Redesigning a minibinder against an Enterococcus HTH domain-containing protein

The target is an HTH domain-containing protein from Enterococcus.

Target sequence: MEKLTIIEKGVLDLIPRGPETKVSINYISRMTSLDERSIYEVVNRLRSKGVPVCAKRNGSEKDRGYYIARTIEERDEGLAAYKSQIVDMQKMVYQVESVDLDSWEKELQRHSKKEIS

Starting minibinder: DAAIRAAVREYVQTLADDFREYAAEQGEKWAGDPEFISFEFELPDFDAGEFSPSFTLSRSFTEEEARTFAQHYRIFRLIIRRLLARARQ

In silico complex, binder last:
Amino acid sequence: MEKLTIIEKGVLDLIPRGPETKVSINYISRMTSLDERSIYEVVNRLRSKGVPVCAKRNGSEKDRGYYIARTIEERDEGLAAYKSQIVDMQKMVYQVESVDLDSWEKELQRHSKKEIS
Amino acid sequence: DAAIRAAVREYVQTLADDFREYAAEQGEKWAGDPEFISFEFELPDFDAGEFSPSFTLSRSFTEEEARTFAQHYRIFRLIIRRLLARARQ
């Protein structure tokens, strides 16, 4: 495991263990005086160094924020939204790749006329 | 608790050593001198909740150097303040 920098240690210190208490990026920003972009980068570096930082981005303000996963169940729950996004992004790529670039607009106009009539 | 205070003292010493290493690395990078930034730190008084790290420079920081150093120094102090608060409880 790579050594953490002082900045990384500071951000990690602020992130609670377990999902019961989460901290917002705004809280971390106020405590460290780092801007939010820098905090995203630090969290990414923590993950790359083996720290299991999870984020809940949905729900009420109380339920959103960062936490450290302690168990496999907590980790899997924290990753679920990311896994769903990956599936959605793959689907979008497939849909665009399947378009006939030469005929799509003509076909769309033909379908529009069909529905009107 | 004496066990909690002992653990905090050890971690504070580790953090101070890490910060000295950071300062030496930046001194070498910025001025070609690992002693450019002379960092002094005494272990804090847990009951007073105070600590007074200090540093001296062989020359003034540039604006970019000052900004970078201040960020690391602020976070170093934040970690120690949080550790001291935990040790008093």
């Amino acid at each position: 495991m790579e050594k953490l920098t002082i900045i990384e240690k500071g951000v990690l210190d602020l992130i609670p263990r377990g999902p019961e208490t989460k901290v917002s990026i705004n809280y971390i920003s106020r405590m460290t005086s780092l801007d939010e972009r820098s905090i995203y980068e630090v969290v990414n570096r923590l993950r790359s160094k083996g720290v299991p930082v999870c984020a809940k981005r949905n729900g009420s303000e109380k339920d959103r924020g960062y936490y450290i996963a302690r168990t496999i169940e907590e980790r899997d729950e924290g990753l679920a939204a990311y896994k769903s996004q990956i599936v959605d992004m793959q689907k979008m790529v497939y849909q665009v790749e399947s378009v006939d670039l030469d005929s799509w607009e003509k076909e769309l106009q033909r379908h529009s006329k069909k529905e009107i009539s | 608790d004496a066990a909690i205070r002992a653990a905090v003292r050890e971690y504070v010493q580790t953090l101070a050593d890490d910060f000295r290493e950071y300062a030496a690395e930046q001194g070498e990078k910025w001025a070609g001198d690992p002693e450019f930034i002379s960092f002094e730190f005494e272990l804090p008084d847990f009951d007073a909740g105070e600590f007074s790290p200090s540093f001296t420079l062989s020359r003034s920081f540039t604006e970019e150097e000052a900004r970078t150093f201040a960020q690391h120094y602020r976070i170093f102090r934040l970690i120690i303040r949080r550790l001291l608060a935990r040790a008093r409880q």

Every structure and binding effect described here comes from computation rather than measurement.

Trial 1. The binder replacements Y22W, in the first helix, and I79L, in the second, are predicted to improve binding. Tyr22 rested against the target's Ile6; tryptophan makes no lasting contact, though the binder's Asp18 now reaches Ile6. Position 79 shifts from the target's Lys9 and Gly10 to Lys9 and Asp13, perhaps because leucine branches farther from the backbone. Neither replacement can be credited alone, and both enter the incumbent.

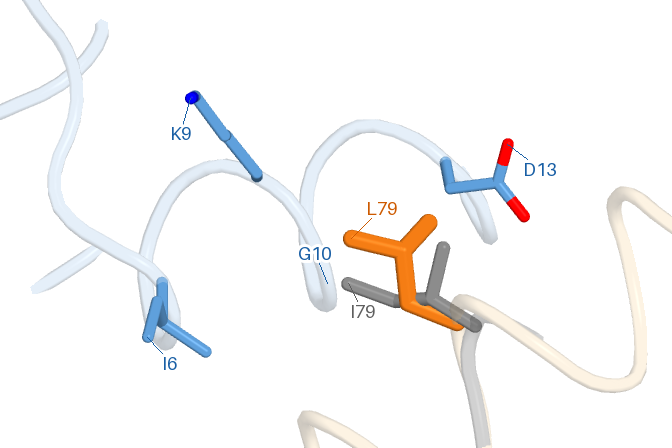
I79L beside target Ile6, Lys9, Gly10 and Asp13, with the old side chain gray, the new one orange and target residues blue. Here and below, any dashes link polar atoms that lie close in one sampled model; the description keeps to bonds found in a majority of the models.

Trial 2. With Q71Y and L79M, both in the second helix, the design ranks far worse. Gln71 only grazed the target's Ile7 and Leu34, while Leu79 lay against its Lys9 and Asp13. The variant cannot be placed reliably, so its contacts are unknown. A bulky ring or a more flexible chain may fit poorly, and the incumbent stays.

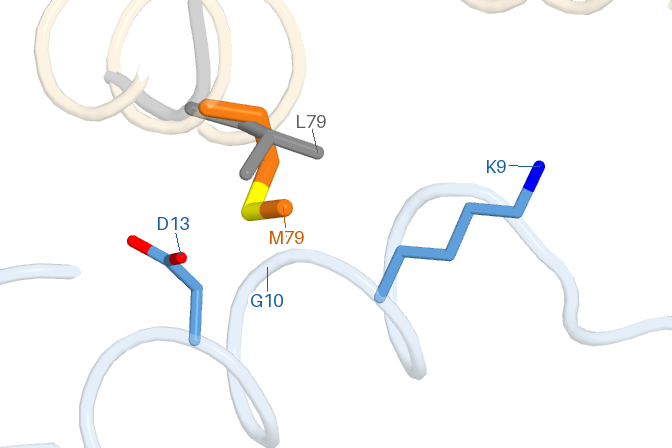
L79M near target Lys9, Gly10 and Asp13, with the variant overlaid on the earlier design's pose.

Trial 3. R74L and F76P are predicted to impair binding severely, leaving no dependable model of the complex. Arg74 hydrogen-bonded to the target's Ser33, which a leucine side chain cannot do. Phe76 only brushed the target's Ile6, but proline lacks a backbone amide hydrogen and could distort the second helix. Both are discarded.

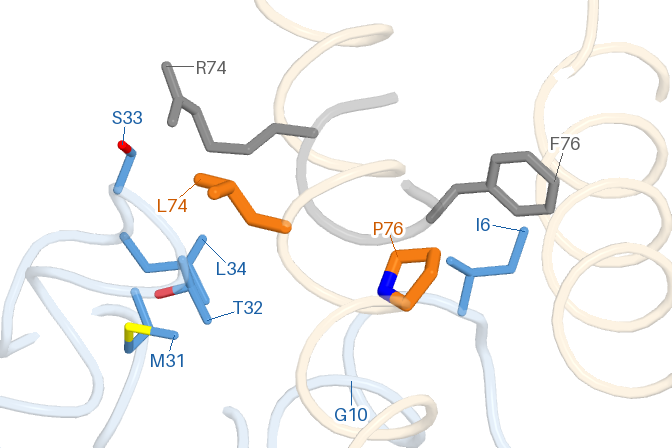
R74L and F76P overlaid on the earlier design's pose, with target Ile6, Gly10 and Met31 through Leu34.

Trial 4. Combining L15A and R82K gives a design predicted to bind far more weakly, with an uncertain placement. Leu15, in the first helix, touched the target's Lys9. Arg82, in the second, formed a salt bridge with target Asp13, hydrogen-bonded to its backbone and leaned on Leu14. Lysine keeps the charge but lacks arginine's broad hydrogen-bonding group, while alanine gives up packing surface. The incumbent stands.

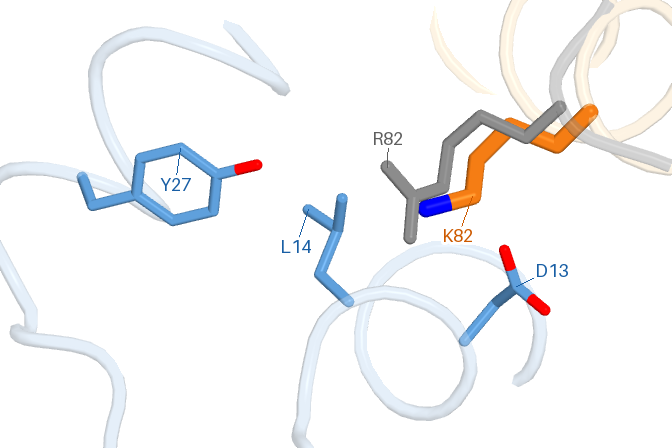
R82K with target Asp13, Leu14 and Tyr27.

Trial 5. I75Y together with L78Y ranks far worse than the incumbent and is dropped. These second-helix positions covered a largely nonpolar patch: Ile75 met the target's Ile6, Ile7, Thr32 and Leu34, and Leu78 met its Leu14 and Met31. No trustworthy arrangement emerges, plausibly because the tyrosine rings need more room than the patch offers.

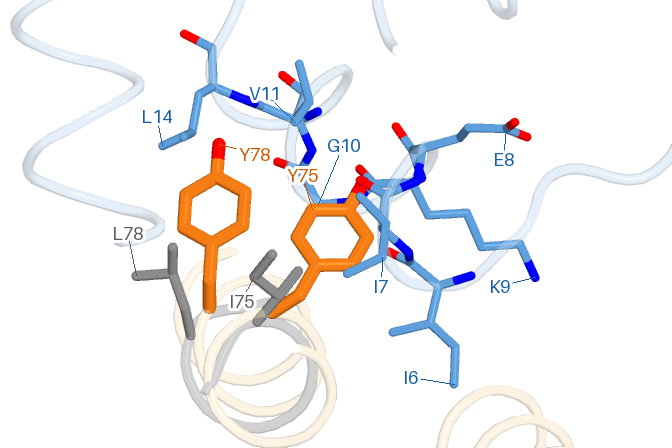
I75Y and L78Y overlaid on the earlier design's pose, with target residues including Ile6, Ile7, Gly10 and Leu14.

Trial 6. I75F and L79Y are predicted to impair binding greatly. Phenylalanine keeps position 75 nonpolar but changes the shape presented to the target's Ile7 and Leu34, and tyrosine adds bulk where Leu79 met target Lys9 and Asp13. Crowding is a reasonable guess, though the modelled complex is too uncertain to show it. Neither is kept.

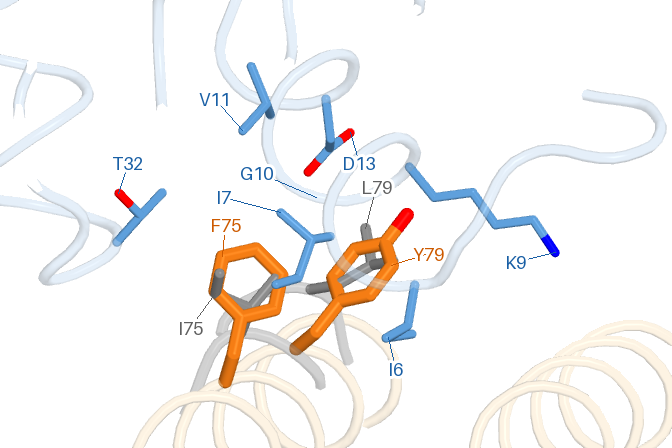
I75F and L79Y with target residues including Ile7, Lys9, Gly10, Asp13 and Thr32.

Trial 7. The pair H72L and L79R ranks far worse. His72, in the second helix, touched the target's Ile7, seemingly a suitable neighbor for leucine. Arginine at 79 might pair with target Asp13, but it would also bring positive charge near target Lys9. Without a reliable binding position the cause stays open, and the incumbent is unchanged.

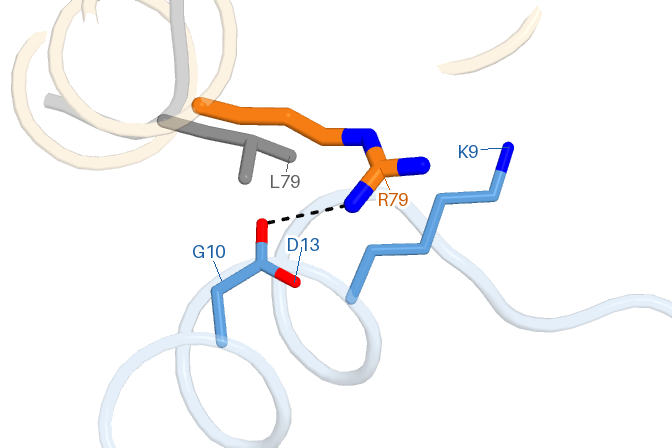
L79R beside target Lys9, Gly10 and Asp13.

Trial 8. With F46I and H72N, the binder is predicted to bind more tightly. Position 46 lies in a loop and has no persistent target contact before or after. Asn72 touches the target's Ile7 just as histidine did. The smaller side chain may sit more comfortably, but the contacts do not explain the gain. Both replacements join the incumbent.

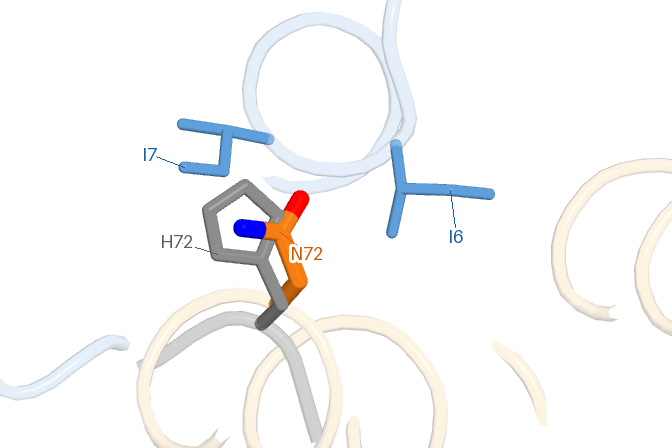
H72N next to target Ile6 and Ile7.

Trial 9. R74L returns with R86T, and the design ranks worse. Leu74 loses arginine's hydrogen bond and packing with the target's Ser33, and Thr86, late in the second helix, loses the salt bridge to target Asp13. Those losses probably account for the decline, and the pair is rejected. Since a complex still forms in the model with Leu74, proline becomes the likelier culprit in trial 3.

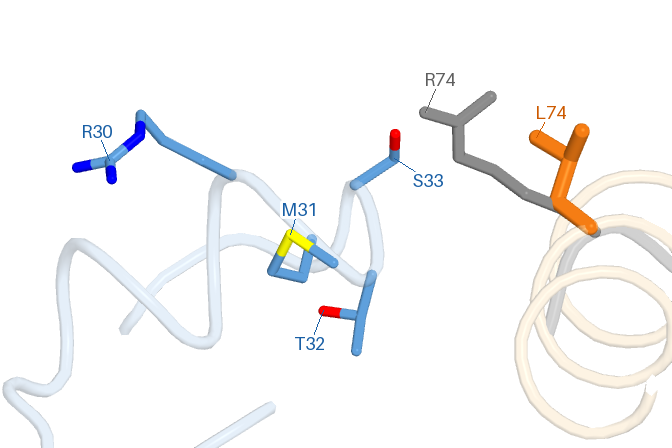
R74L near target Arg30, Met31, Thr32 and Ser33.

Trial 10. D18Y and L79V are predicted to weaken binding sharply, and the incumbent holds. Asp18, in the first helix, formed a salt bridge with the target's Lys9, which neutral tyrosine cannot replace. Leu79 lay along target Lys9, Gly10 and Asp13, a stretch valine may be too short to cover. The variant has no well-defined position on the target.

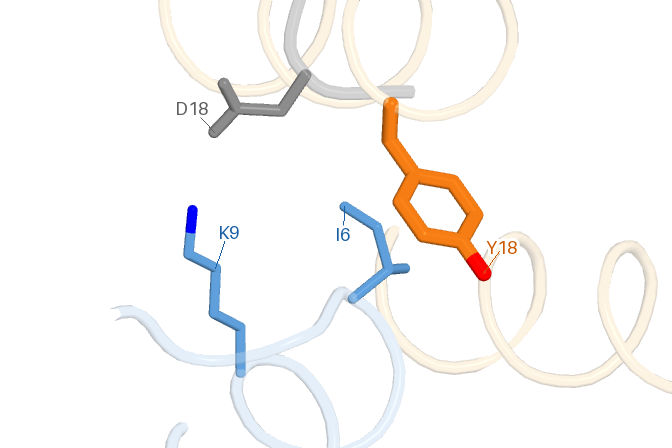
D18Y near target Ile6 and Lys9, with the variant overlaid on the earlier design's pose.

Trial 11. A binder carrying I75V and R86F ranks worse. The shorter Val75 still meets the target's Ile6, Ile7 and Thr32 but no longer reaches Leu34. Phe86 gives up the salt bridge to target Asp13, and the binder's Arg82 loses its hydrogen bond to that residue's backbone. A new salt bridge from binder Glu21 to target Lys3 apparently cannot compensate, so the variant is set aside.

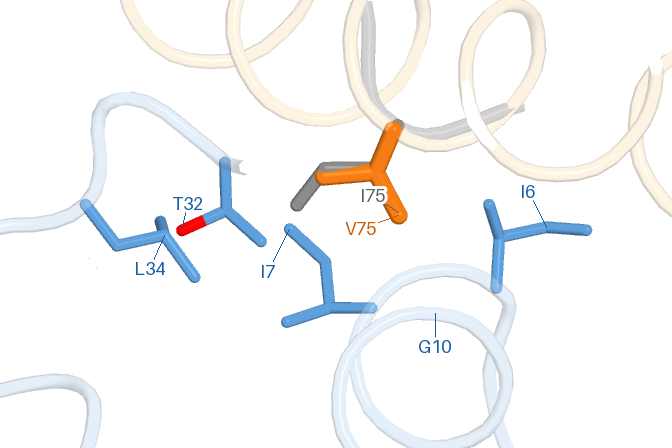
I75V among target Ile6, Ile7, Gly10, Thr32 and Leu34.

Trial 12. N72L, F76A, L78I and R82E, all in the second helix, rank far worse together and yield no credible complex. The first three reshape side chains that touched the target's Ile7, Ile6 and Met31, respectively. The last swaps arginine's attraction to target Asp13 for a like charge. Repulsion is an obvious suspect, though it is not isolated here. None is retained.

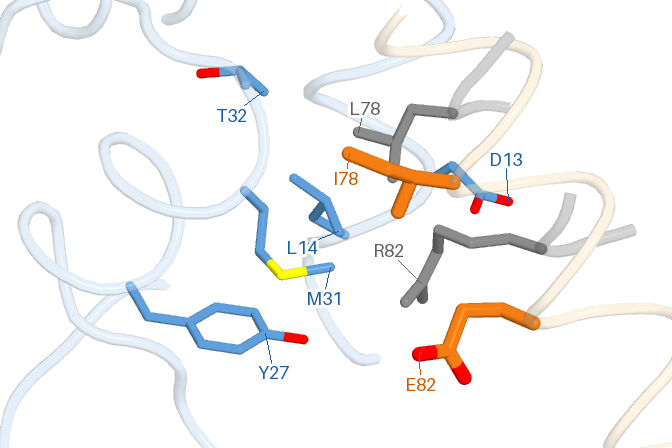
R82E and L78I overlaid on the earlier design's pose, with target Asp13, Leu14, Tyr27, Met31 and Thr32.

Trial 13. L79V with R82M is predicted to bind much more weakly than the incumbent, which remains. Methionine could in principle preserve Arg82's packing against the target's Leu14, but not its salt bridge or backbone hydrogen bond with Asp13. Valine shortens another side chain that touched Asp13. The placement is unreliable, perhaps because both changes loosen the same site.

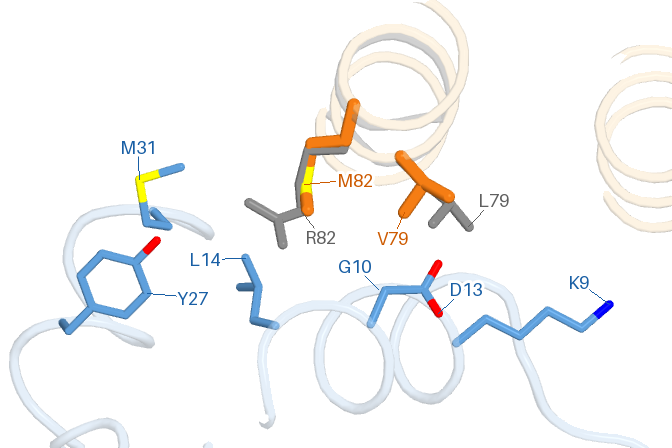
R82M and L79V with target Lys9, Gly10, Asp13, Leu14, Tyr27 and Met31.

Trial 14. F19K, N72F, R82K and R86K are predicted to impair binding heavily, and their interface cannot be resolved. Phe19 had no stable target contact, so lysine there might instead disturb the binder's own packing. Phenylalanine at 72 adds bulk beside the target's Ile7. Both arginines paired with target Asp13 become lysines, which keep the charge but alter the geometry. The set is discarded.

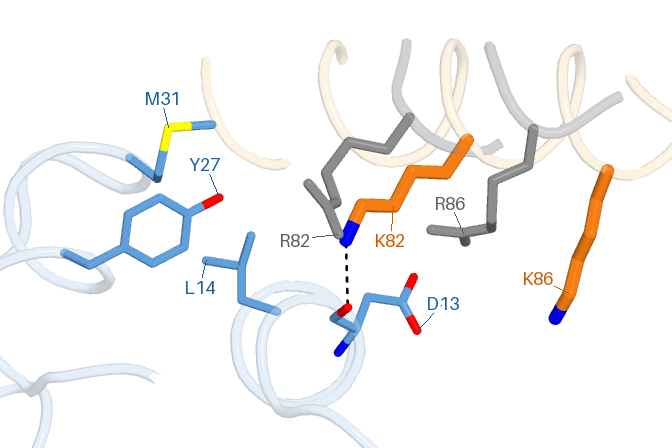
R82K and R86K with target Asp13, Leu14, Tyr27 and Met31.

Trial 15. With L78A and R86Y, the design ranks far worse and is not kept. Alanine removes most of the side chain that met the target's Met31, and tyrosine cannot sustain the salt bridge to target Asp13. No convincing complex is found. Losing Arg86 was less costly in trials 9 and 11, which hints that Leu78 matters, although tyrosine itself could contribute.

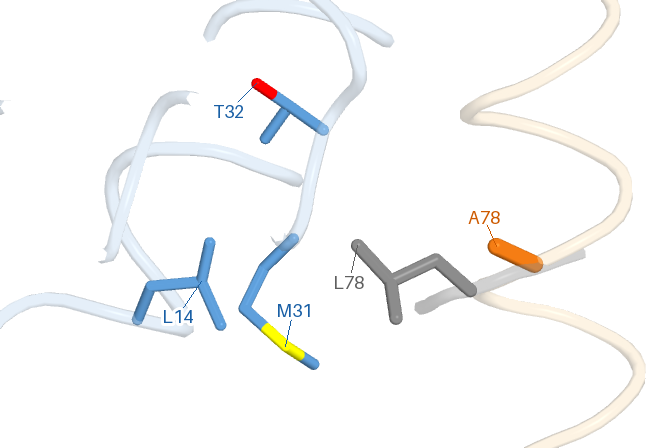
L78A near target Leu14, Met31 and Thr32.

Trial 16. L15G, R74M, L78Y and R82K give far weaker predicted binding, with no settled orientation. Leu15 only skimmed the target's Ile6 and Lys9, but glycine could destabilize the first helix. The others remove the hydrogen-bonding group at target Ser33, add a ring beside Met31 and alter the pairing with Asp13. Any could be responsible, and the incumbent carries on.

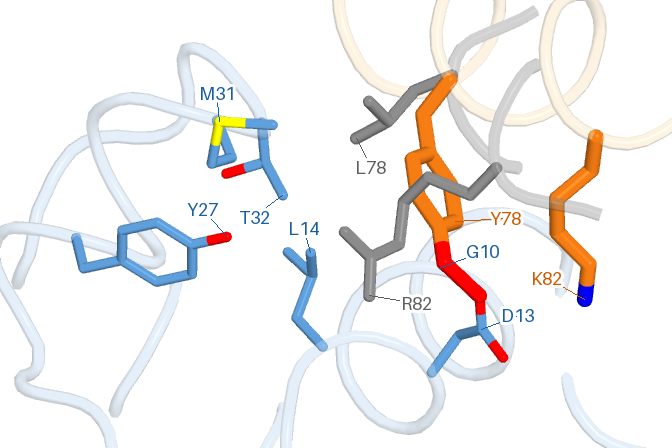
L78Y and R82K overlaid with target Gly10, Asp13, Leu14, Tyr27, Met31 and Thr32.

Trial 17. I4R, E35G, S38T and P53S are predicted to improve binding. They lie in the first helix, a loop, the first strand and the second strand, respectively, and none touches the target consistently before or after. Contacts therefore offer no explanation, though an effect on the binder's own fold is possible. All four pass into the incumbent.

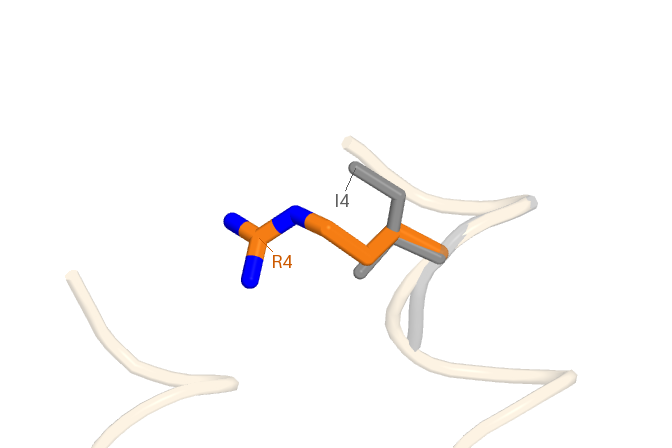
I4R, with no target residue close enough to be drawn.

Trial 18. I75F and R82K rank far worse and are rejected. Ile75 nestled against the target's Ile7, Thr32 and Leu34, while Arg82 engaged its Asp13 and Leu14. The variant cannot be positioned with confidence. Each replacement has fared badly with other partners, suggesting that side-chain shape matters at these sites beyond hydrophobicity or charge.

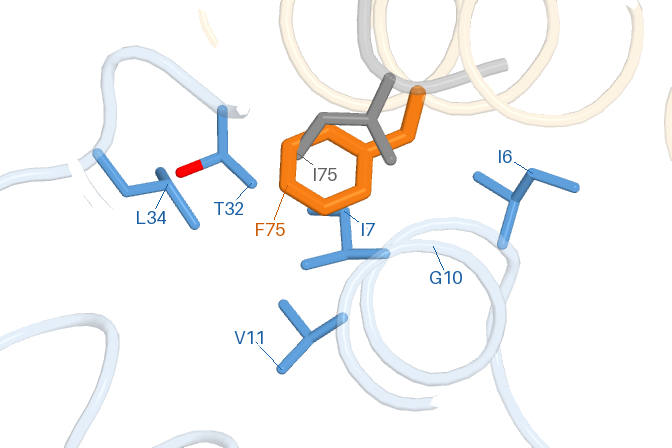
I75F with target Ile6, Ile7, Gly10, Val11, Thr32 and Leu34.

The best design overall comes from trial 17 and carries I4R, Y22W, E35G, S38T, F46I, P53S, H72N and I79L. It ranks far better than the start, and its interface is predicted with confidence.

Final minibinder: DAARRAAVREYVQTLADDFREWAAEQGEKWAGDPGFITFEFELPDIDAGEFSSSFTLSRSFTEEEARTFAQNYRIFRLLIRRLLARARQ

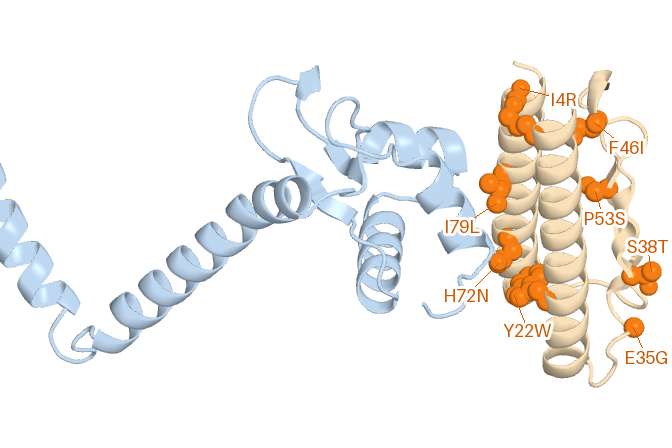
The final complex, with the target pale blue, the binder pale orange and side chains that differ from the start as orange spheres.

The predictions favor a binder whose second helix lays medium-sized aliphatic side chains on this target: Ile75 against the target's Ile7, Thr32 and Leu34, Leu78 against its Met31 and Thr32, and Leu79 against its Lys9 and Asp13. Alongside them, binder Asn72 touches target Ile6 and Ile7, Phe76 covers Ile6, and Gln71 meets Leu34.

Around that core, the models favor arginine at binder positions 82 and 86, both paired with the target's Asp13, with Arg82 also reaching its backbone and Leu14. Binder Arg74 rests on target Ser33, and from the first helix Asp18 and Leu15 supply a negative charge and packing for target Lys9.

The predictions argue against aromatic rings at binder positions 75, 78 and 79, trimming those side chains, putting proline in the second helix, and exchanging the interface arginines, even for lysine at 82. Because every trial combines replacements, these are patterns across variants rather than proven effects of single residues.